Designing an antibody Fv against SarZ

A tyrosine flanked by two lysines marks this site on SarZ, an HTH-type transcriptional regulator from Aerococcaceae. Beside it runs a helical stretch rich in glutamate. The binder is an antibody Fv, and all structures and outcomes here are computed predictions, with none measured in an assay.

Target sequence: MNKIKEVESLKAYIGLKRTTNRIEADTRKLIAKYKLNMNEFAILEFLLHKGPATMQVLKEGILAANTSITYIVDKLCEKNYIVREFDSKDRRIINVSLTEQGRELISELFPIHAEQLTEAFEHISLEEMGQLRHLLKKINGISSNF

Starting design: VH: QVQLQESGPGLVKPSETLSLTCTVSGFSVKNYHWHWVRQAPGKGLEWLGVILMGGTTLYNTPFTSRLTISVDTSKNQFSLKLSSVTAADTAVYYCARGRLGLPIHWGQGTLVTVSS VL: EIVLTQSPDFQSVTPKEKVTITCRASQSVRSRLHWYQQKPDQSPKLLIKHASTLESGIPSRFSGSGSGTDFTLTINSLEAEDAATYYCQQSKSDSVTFGQGTKLEIK

This is the structural model for those sequences.
Amino acid sequence: MNKIKEVESLKAYIGLKRTTNRIEADTRKLIAKYKLNMNEFAILEFLLHKGPATMQVLKEGILAANTSITYIVDKLCEKNYIVREFDSKDRRIINVSLTEQGRELISELFPIHAEQLTEAFEHISLEEMGQLRHLLKKINGISSNF
Amino acid sequence: QVQLQESGPGLVKPSETLSLTCTVSGFSVKNYHWHWVRQAPGKGLEWLGVILMGGTTLYNTPFTSRLTISVDTSKNQFSLKLSSVTAADTAVYYCARGRLGLPIHWGQGTLVTVSS
Amino acid sequence: EIVLTQSPDFQSVTPKEKVTITCRASQSVRSRLHWYQQKPDQSPKLLIKHASTLESGIPSRFSGSGSGTDFTLTINSLEAEDAATYYCQQSKSDSVTFGQGTKLEIK
């Protein structure tokens, strides 16, 4: 009873870890062609979909455990993919935004990444995807978050 | 309207290095991917490689040991060097601007003959 | 290496006919298959990208279809200017390949 739950929990954890590693390996291979790591890609993707953002908003919006957001932003600025700009209305506010070169890059990469994700889940129906997302939220306690 | 122009010697001796330059106008070489493709007389198209935005190169497998593609941002040019050529390297060489794996806008091509 | 095999190698066609050219990939390229037209003594011209997306400035009589391993280029109501060699090209792998080409001539 308790032992069965323990064994199945270990199997589920191993499955989650292997699946994540496989999917991320494809993404890492793609973005490595442009000398990007996962954290840099996450910032570019965020800025593509959400537009310009403060350093704090970027920090909260990406999964950058144990890495300074300032360091990641500095690396992307060195590559000329993003810039820091003072807000036109309040010069105490610094926004991070895509450059033309950065927008061209992420606009090419994101559709390819989306295809890789679709391919990774091609054997899972839309209904099963919903079930999977529900279970993942339940594990993380998201239904109790506001 | 030509925005890509191949240039270089039309005749190269066997065992020497084939060297071509593509001059780009209207666009910055830093912002795009730049391909080289060749076509032997009467034959099909053969992709040689690409230099990506950011400088990474990808070469077609048979050419990995002989091919170098590079960019000169100060001259807004990119180049091809193919070492140790033989008669089998006689072809029209095209440069092209494109996306990853997709040559889109092509130069006019230049014939390079490898002969003694 | 992903090998692309076109069919036919050669076709003699009458103006106003519908023409179909096929491309078969040795493994799935999903939708990363493109079509080029090359007229004699000219550089190739992109017609169709990503299996079915018509490139800007290309006449609507050209269309593409397919996914995975089997792809088709269609020319509805062939015009004399369409006499050319047609190539498919895949971009699924890092090592890009072209089909061997299909030559269309006007009867």

The prefixes H: and L: mark the binder's heavy and light chains, and numbered residues without a prefix belong to the target. Numbering is sequential along each chain and follows no antibody scheme. Each round starts from the best design so far, the parent, and is compared with it.

Round 1. What happens on changing H:Gly54 to Lys in CDR-H2?

Prediction: The change is predicted to impair binding. The glycine backbone hydrogen-bonds to Lys35. The new lysine instead rests against Tyr81 and hydrogen-bonds to Gln101 and the Lys79 backbone. These additions apparently do not make up for disturbing the original fit, and glycine stays.

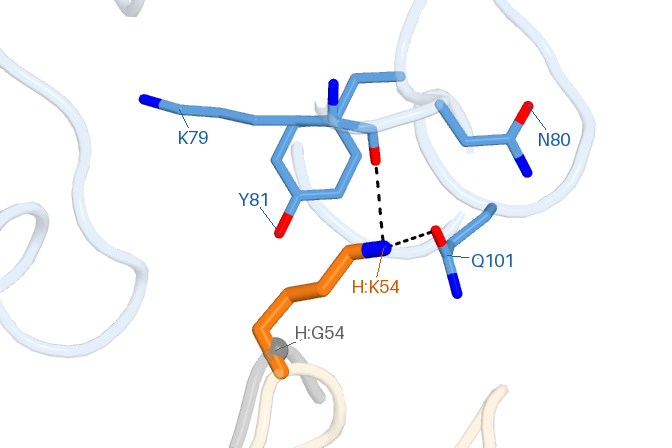
H:Gly54 to Lys near Lys79, Tyr81 and Gln101, with the old residue gray, the new one orange and target residues blue. Throughout, dashed lines are the polar contacts of just the one model drawn; the text counts only contacts that most of the models share.

Round 2. How does H:Leu52 to Asn, in the same loop, fare?

Prediction: Predicted binding is greatly reduced. Leucine lies against Lys33 and Tyr34, whereas the variant cannot be placed reliably. Asparagine is similar in size but polar, so the likely loss is nonpolar contact with the tyrosine ring and the lysine's carbon chain.

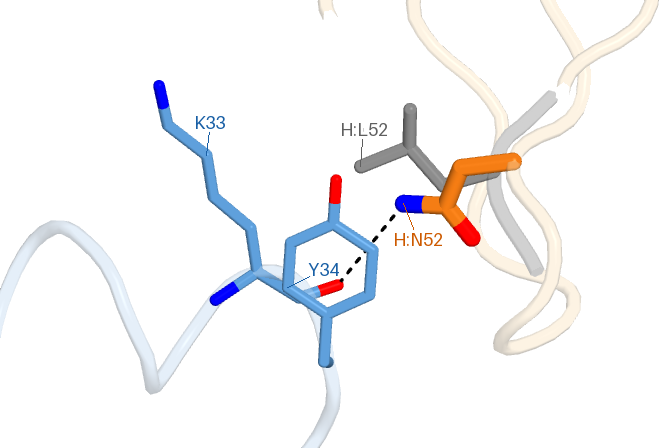
H:Leu52 to Asn beside Lys33 and Tyr34.

Round 3. What follows from L:Arg32 to His in CDR-L1 together with L:Asp94 to Trp in CDR-L3?

Prediction: The pair is computed to be strongly unfavorable. In the parent, L:Arg32 touches Ile112 and forms a salt bridge with Glu115, while L:Asp94 forms one with Lys33. The variant has no dependable binding geometry. Removing two charge pairs may explain this, but neither change can be blamed alone.

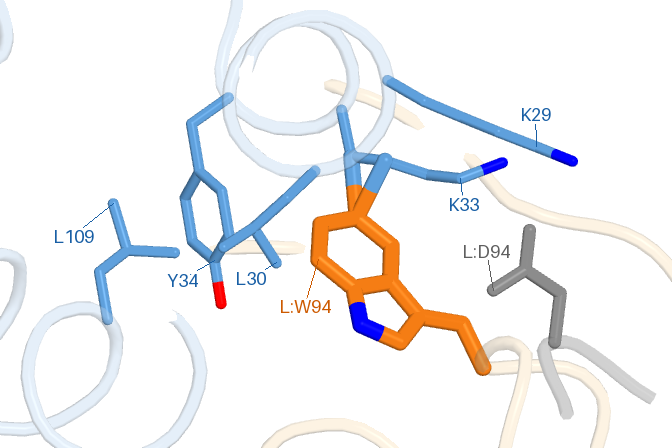
L:Asp94 to Trp with Leu30, Lys33 and Tyr34.

Round 4. What about H:Gly54 to Trp?

Prediction: This is predicted to impair binding severely. No trustworthy complex emerges to show what becomes of the backbone bond to Lys35. Since lysine also does worse than glycine, the position probably has little room or needs glycine's backbone freedom.

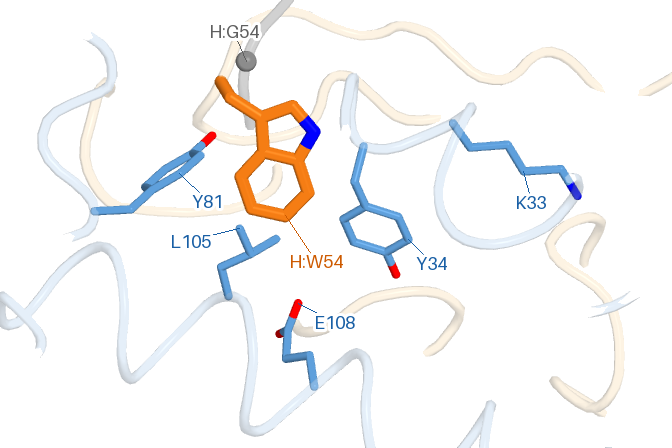
H:Gly54 to Trp with Tyr34, Tyr81 and Leu105.

Round 5. What does H:Met53 to Gly, in CDR-H2, do?

Prediction: Predicted binding is sharply reduced. Methionine leans on Gln101 and Leu105, and without it the binder's placement is uncertain. Glycine presumably leaves that surface uncovered and may loosen the loop.

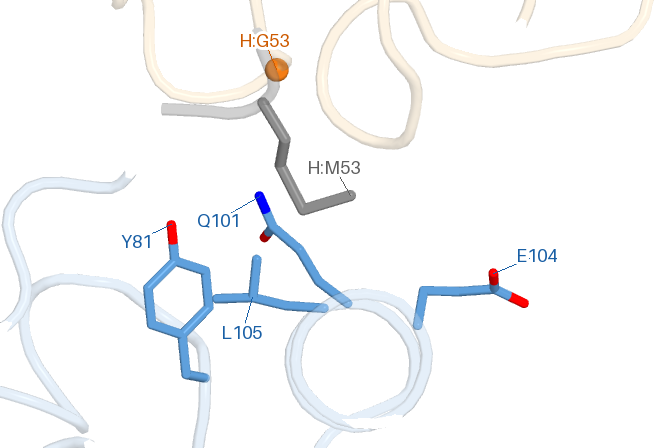
H:Met53 to Gly, laid onto the parent's pose, with Gln101, Glu104 and Leu105.

Round 6. How does the design respond to H:Asn31 to Gln in CDR-H1?

Prediction: Predicted binding is essentially unchanged. Asparagine only grazes Gln101, and the longer amide finds no lasting partner. There seems little to lose here, and the parent is kept.

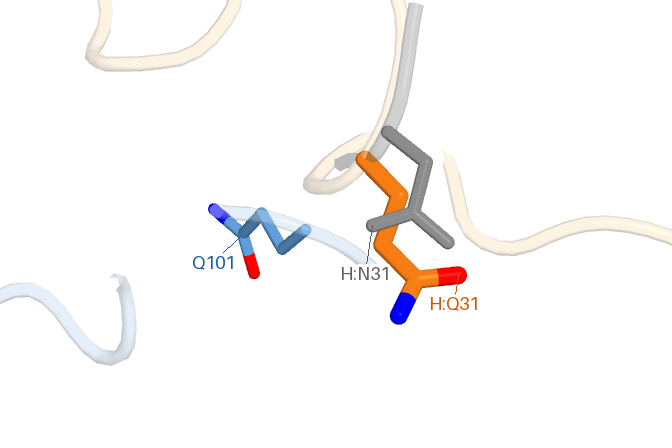
H:Asn31 to Gln near Gln101.

Round 7. And H:Asn31 to Gly?

Prediction: The change is computed to be about neutral. Glycine brushes Gln101 much as asparagine does. Both results at this position suggest that its side chain contributes little, and asparagine remains.

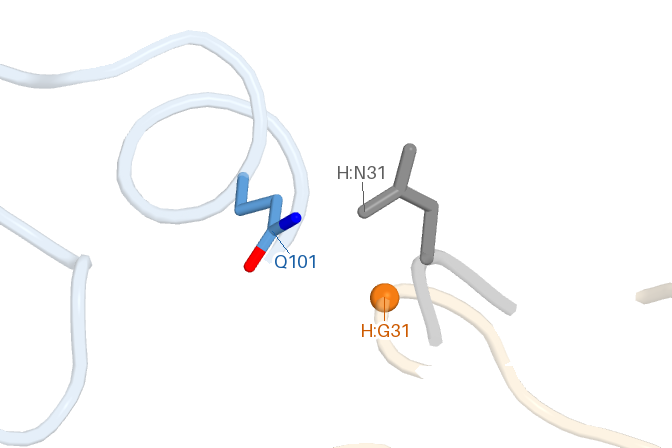
H:Asn31 to Gly near Gln101.

Round 8. What is the effect of H:Met53 to Glu?

Prediction: It is computed to be highly unfavorable. Methionine's contacts with Gln101 and Leu105 give way to a complex too uncertain to interpret. A carboxylate is plausibly a poor neighbor for nonpolar Leu105 and may be repelled by Glu104.

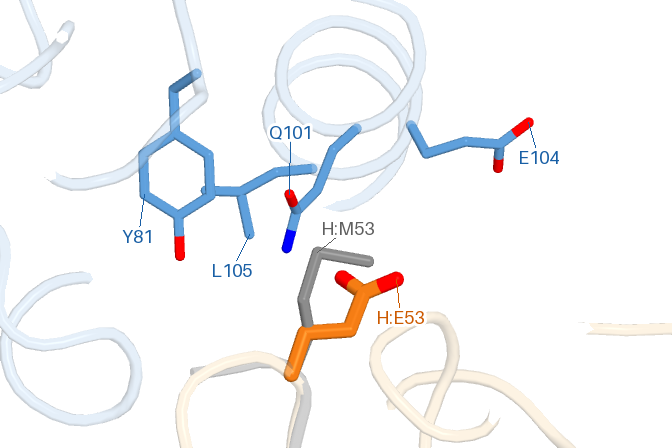
H:Met53 to Glu, laid onto the parent's pose, with Gln101, Glu104 and Leu105.

Round 9. What if H:Thr56 to Ile in CDR-H2 is combined with L:Arg32 to Met?

Prediction: Together they are predicted to impair binding greatly. Isoleucine lacks the hydroxyl that threonine offers the Lys33 backbone, and methionine cannot reproduce arginine's salt bridge with Glu115. Either loss could matter, and the variant yields no reliable structure to examine.

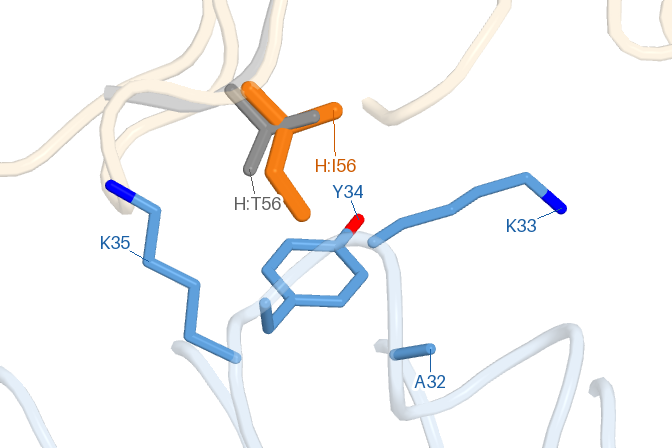
H:Thr56 to Ile, laid onto the parent's pose, with Lys33, Tyr34 and Lys35.

Round 10. What is the effect of H:Met53 to Ile?

Prediction: It is predicted to improve binding. Isoleucine keeps the contacts with Gln101 and Leu105 and adds Glu104, which H:Tyr32 now also meets. The hydrogen bonds from H:His33 to Glu108 and from H:Gly54 to Lys35 are lost. Given the glycine and glutamate results, this spot seems to want nonpolar bulk, and a branched chain may fit better than flexible methionine. This design becomes the parent.

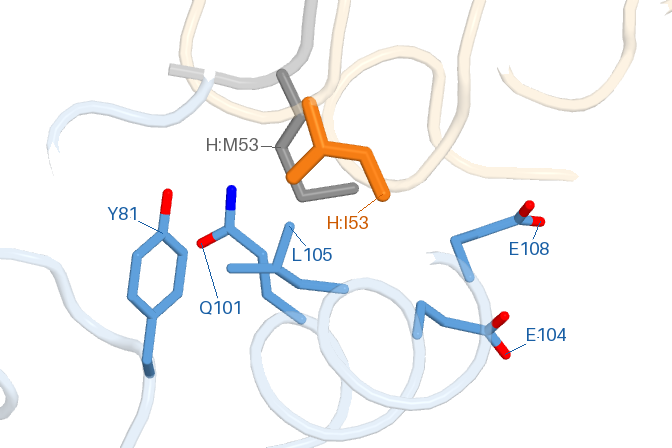
H:Met53 to Ile with Gln101, Glu104 and Leu105.

Round 11. How does H:His33 to Ser, in CDR-H1, fare?

Prediction: Predicted binding is improved. Histidine hydrogen-bonds to Tyr34 and sits against both it and Glu108, whereas serine simply hydrogen-bonds to Glu108. H:Gly54 regains its backbone bond to Lys35, while H:Arg99 loses a salt bridge with Glu108. The small hydroxyl side chain may let the neighboring loop settle while still engaging the acid. Serine is carried forward.

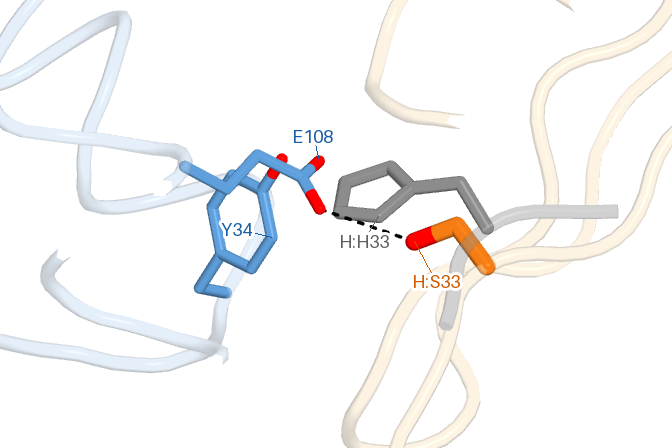
H:His33 to Ser with Tyr34 and Glu108.

Round 12. What comes of H:Arg99 to Leu in CDR-H3 plus L:Lys92 to Trp in CDR-L3?

Prediction: The combination is computed to be strongly unfavorable. Leucine contacts Glu108 as arginine does. The lysine only skims Glu119 in this parent, and tryptophan makes no consistent contact. Elsewhere, L:Arg30 loses its salt bridge with Glu122. Trading two positive charges for hydrophobic groups near an acidic surface may be costly, but the two effects cannot be separated.

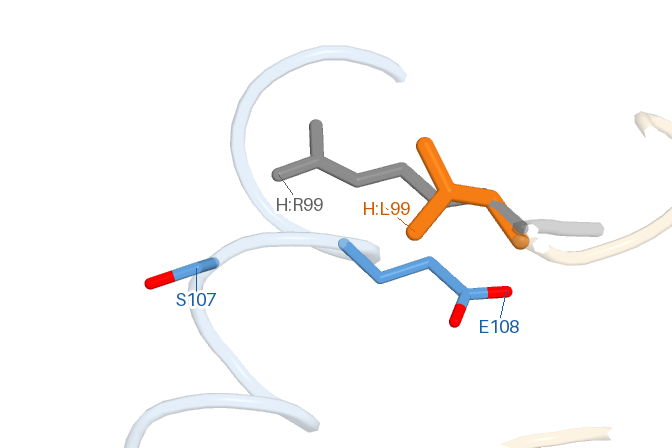
H:Arg99 to Leu with Ser107 and Glu108.

Round 13. What comes of H:Tyr32 to His in CDR-H1 plus H:Arg99 to Thr?

Prediction: The combination is computed to be favorable. Histidine takes over tyrosine's contact with Glu104, and threonine takes over arginine's with Glu108. H:Leu100 loses its backbone bond to Glu108, and L:Arg32 no longer rests on Glu115. These contacts do not explain the gain, and neither change earns the credit alone. Both enter the parent.

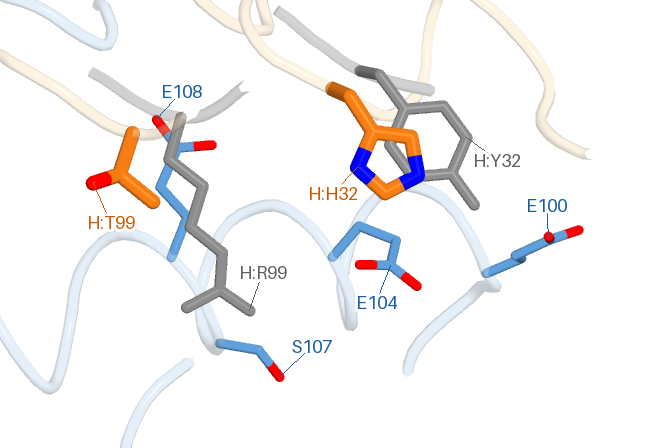
H:Tyr32 to His and H:Arg99 to Thr with Glu104, Ser107 and Glu108.

Round 14. What does H:Leu52 to Asp do?

Prediction: Predicted binding is greatly reduced. Where leucine covers Lys33 and Tyr34, aspartate hardly reaches Lys33, and the binder sits differently on the target. As with asparagine, a polar group seems unable to replace the nonpolar contact, even with a positive charge nearby.

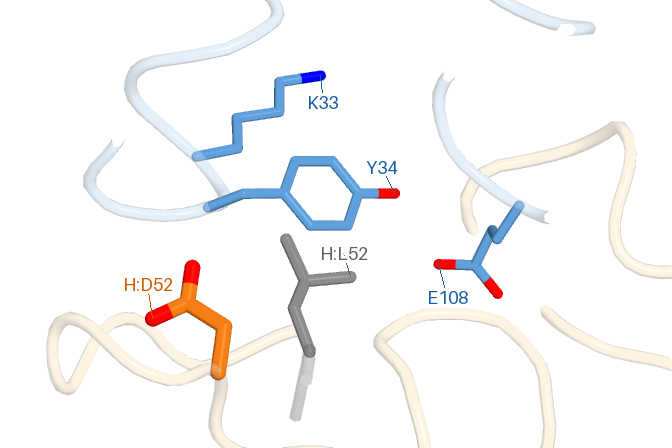
H:Leu52 to Asp with Lys33, Tyr34 and Glu108.

Round 15. What happens with H:Thr56 to Ile on its own?

Prediction: It is predicted to impair binding. Isoleucine stays against Lys33 and also reaches Lys35, but the hydrogen bond to the Lys33 backbone is gone. That bond appears to be worth more than the added surface, so threonine stays.

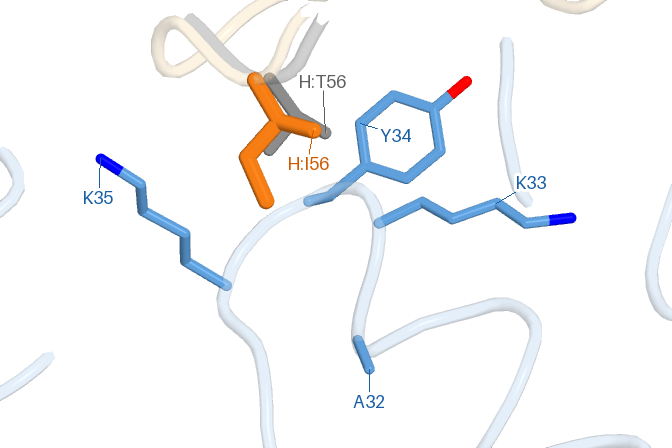
H:Thr56 to Ile with Lys33, Tyr34 and Lys35.

Round 16. How about H:Ile53 to Leu?

Prediction: Predicted binding is about the same. Leucine keeps the contacts with Glu104 and Leu105 and adds Tyr81, with no evident benefit. Either branched nonpolar residue seems to suit the patch, and isoleucine is retained.

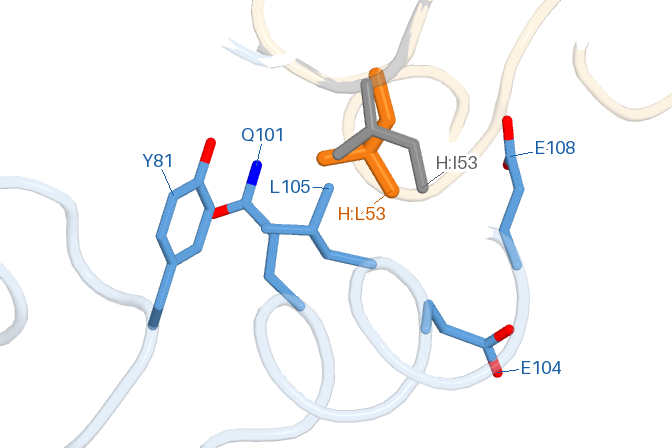
H:Ile53 to Leu with Tyr81, Glu104 and Leu105.

Round 17. What follows from L:Ser31 to Ala in CDR-L1?

Prediction: The change is computed to be roughly neutral. Serine is only marginally in touch with Glu115 and Glu119, and alanine with Glu115. The hydroxyl probably does little, and the parent stands.

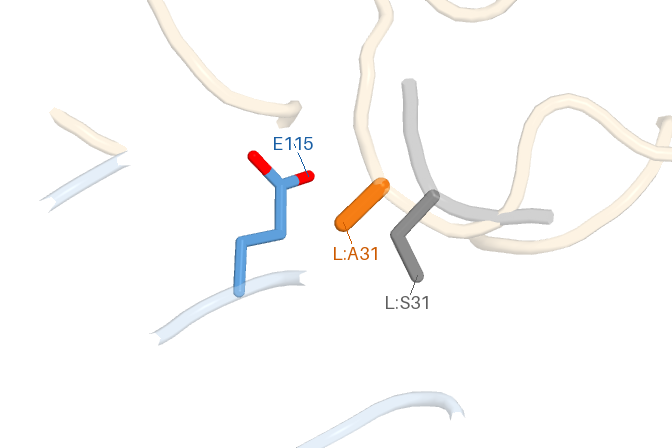
L:Ser31 to Ala near Glu115.

The best design is the one from round 13, whose predicted binding is greatly improved over the start. It carries H:Tyr32 to His, H:His33 to Ser, H:Met53 to Ile and H:Arg99 to Thr, and its interface is modelled with confidence.

Final design: VH: QVQLQESGPGLVKPSETLSLTCTVSGFSVKNHSWHWVRQAPGKGLEWLGVILIGGTTLYNTPFTSRLTISVDTSKNQFSLKLSSVTAADTAVYYCARGTLGLPIHWGQGTLVTVSS VL: EIVLTQSPDFQSVTPKEKVTITCRASQSVRSRLHWYQQKPDQSPKLLIKHASTLESGIPSRFSGSGSGTDFTLTINSLEAEDAATYYCQQSKSDSVTFGQGTKLEIK

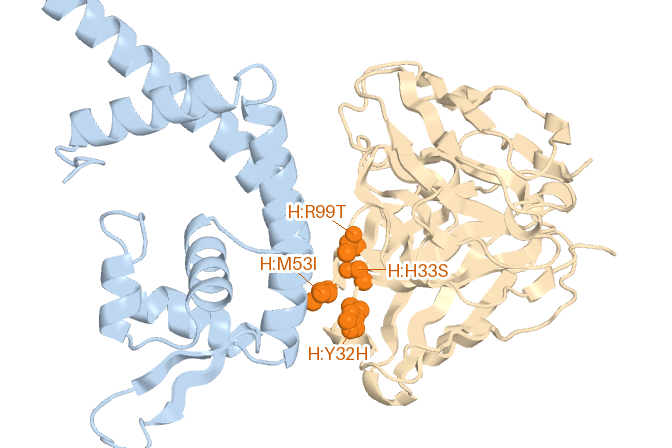
The whole final complex, with the target pale blue, the binder pale orange and the side chains that differ from the start as orange spheres.

The predictions favor an interface built around CDR-H2. They call for nonpolar H:Leu52 against Lys33 and Tyr34, and for H:Ile53, or a leucine in its place, against Glu104 and Leu105. Alongside these, H:Gly54 bonds to Lys35 through its backbone, and H:Thr56 offers a hydroxyl to the Lys33 backbone.

Along the acidic stretch, they favor small, polar H:Ser33 at Glu108, with H:His32 and H:Thr99 supported only as a pair. The light chain supplies complementary charges in the final model: L:Arg30 with Glu122, L:Arg32 now with Glu119, and L:Asp94 with Lys33. These look worth preserving, though none is changed alone. H:Asn31 and L:Ser31 tolerate the replacements tried.

The predictions disfavor polar replacements for H:Leu52, glycine or an acid in place of H:Ile53, large side chains in place of H:Gly54, and loss of the H:Thr56 hydroxyl. They also disfavor every tested pair of changes that removes a light-chain charge.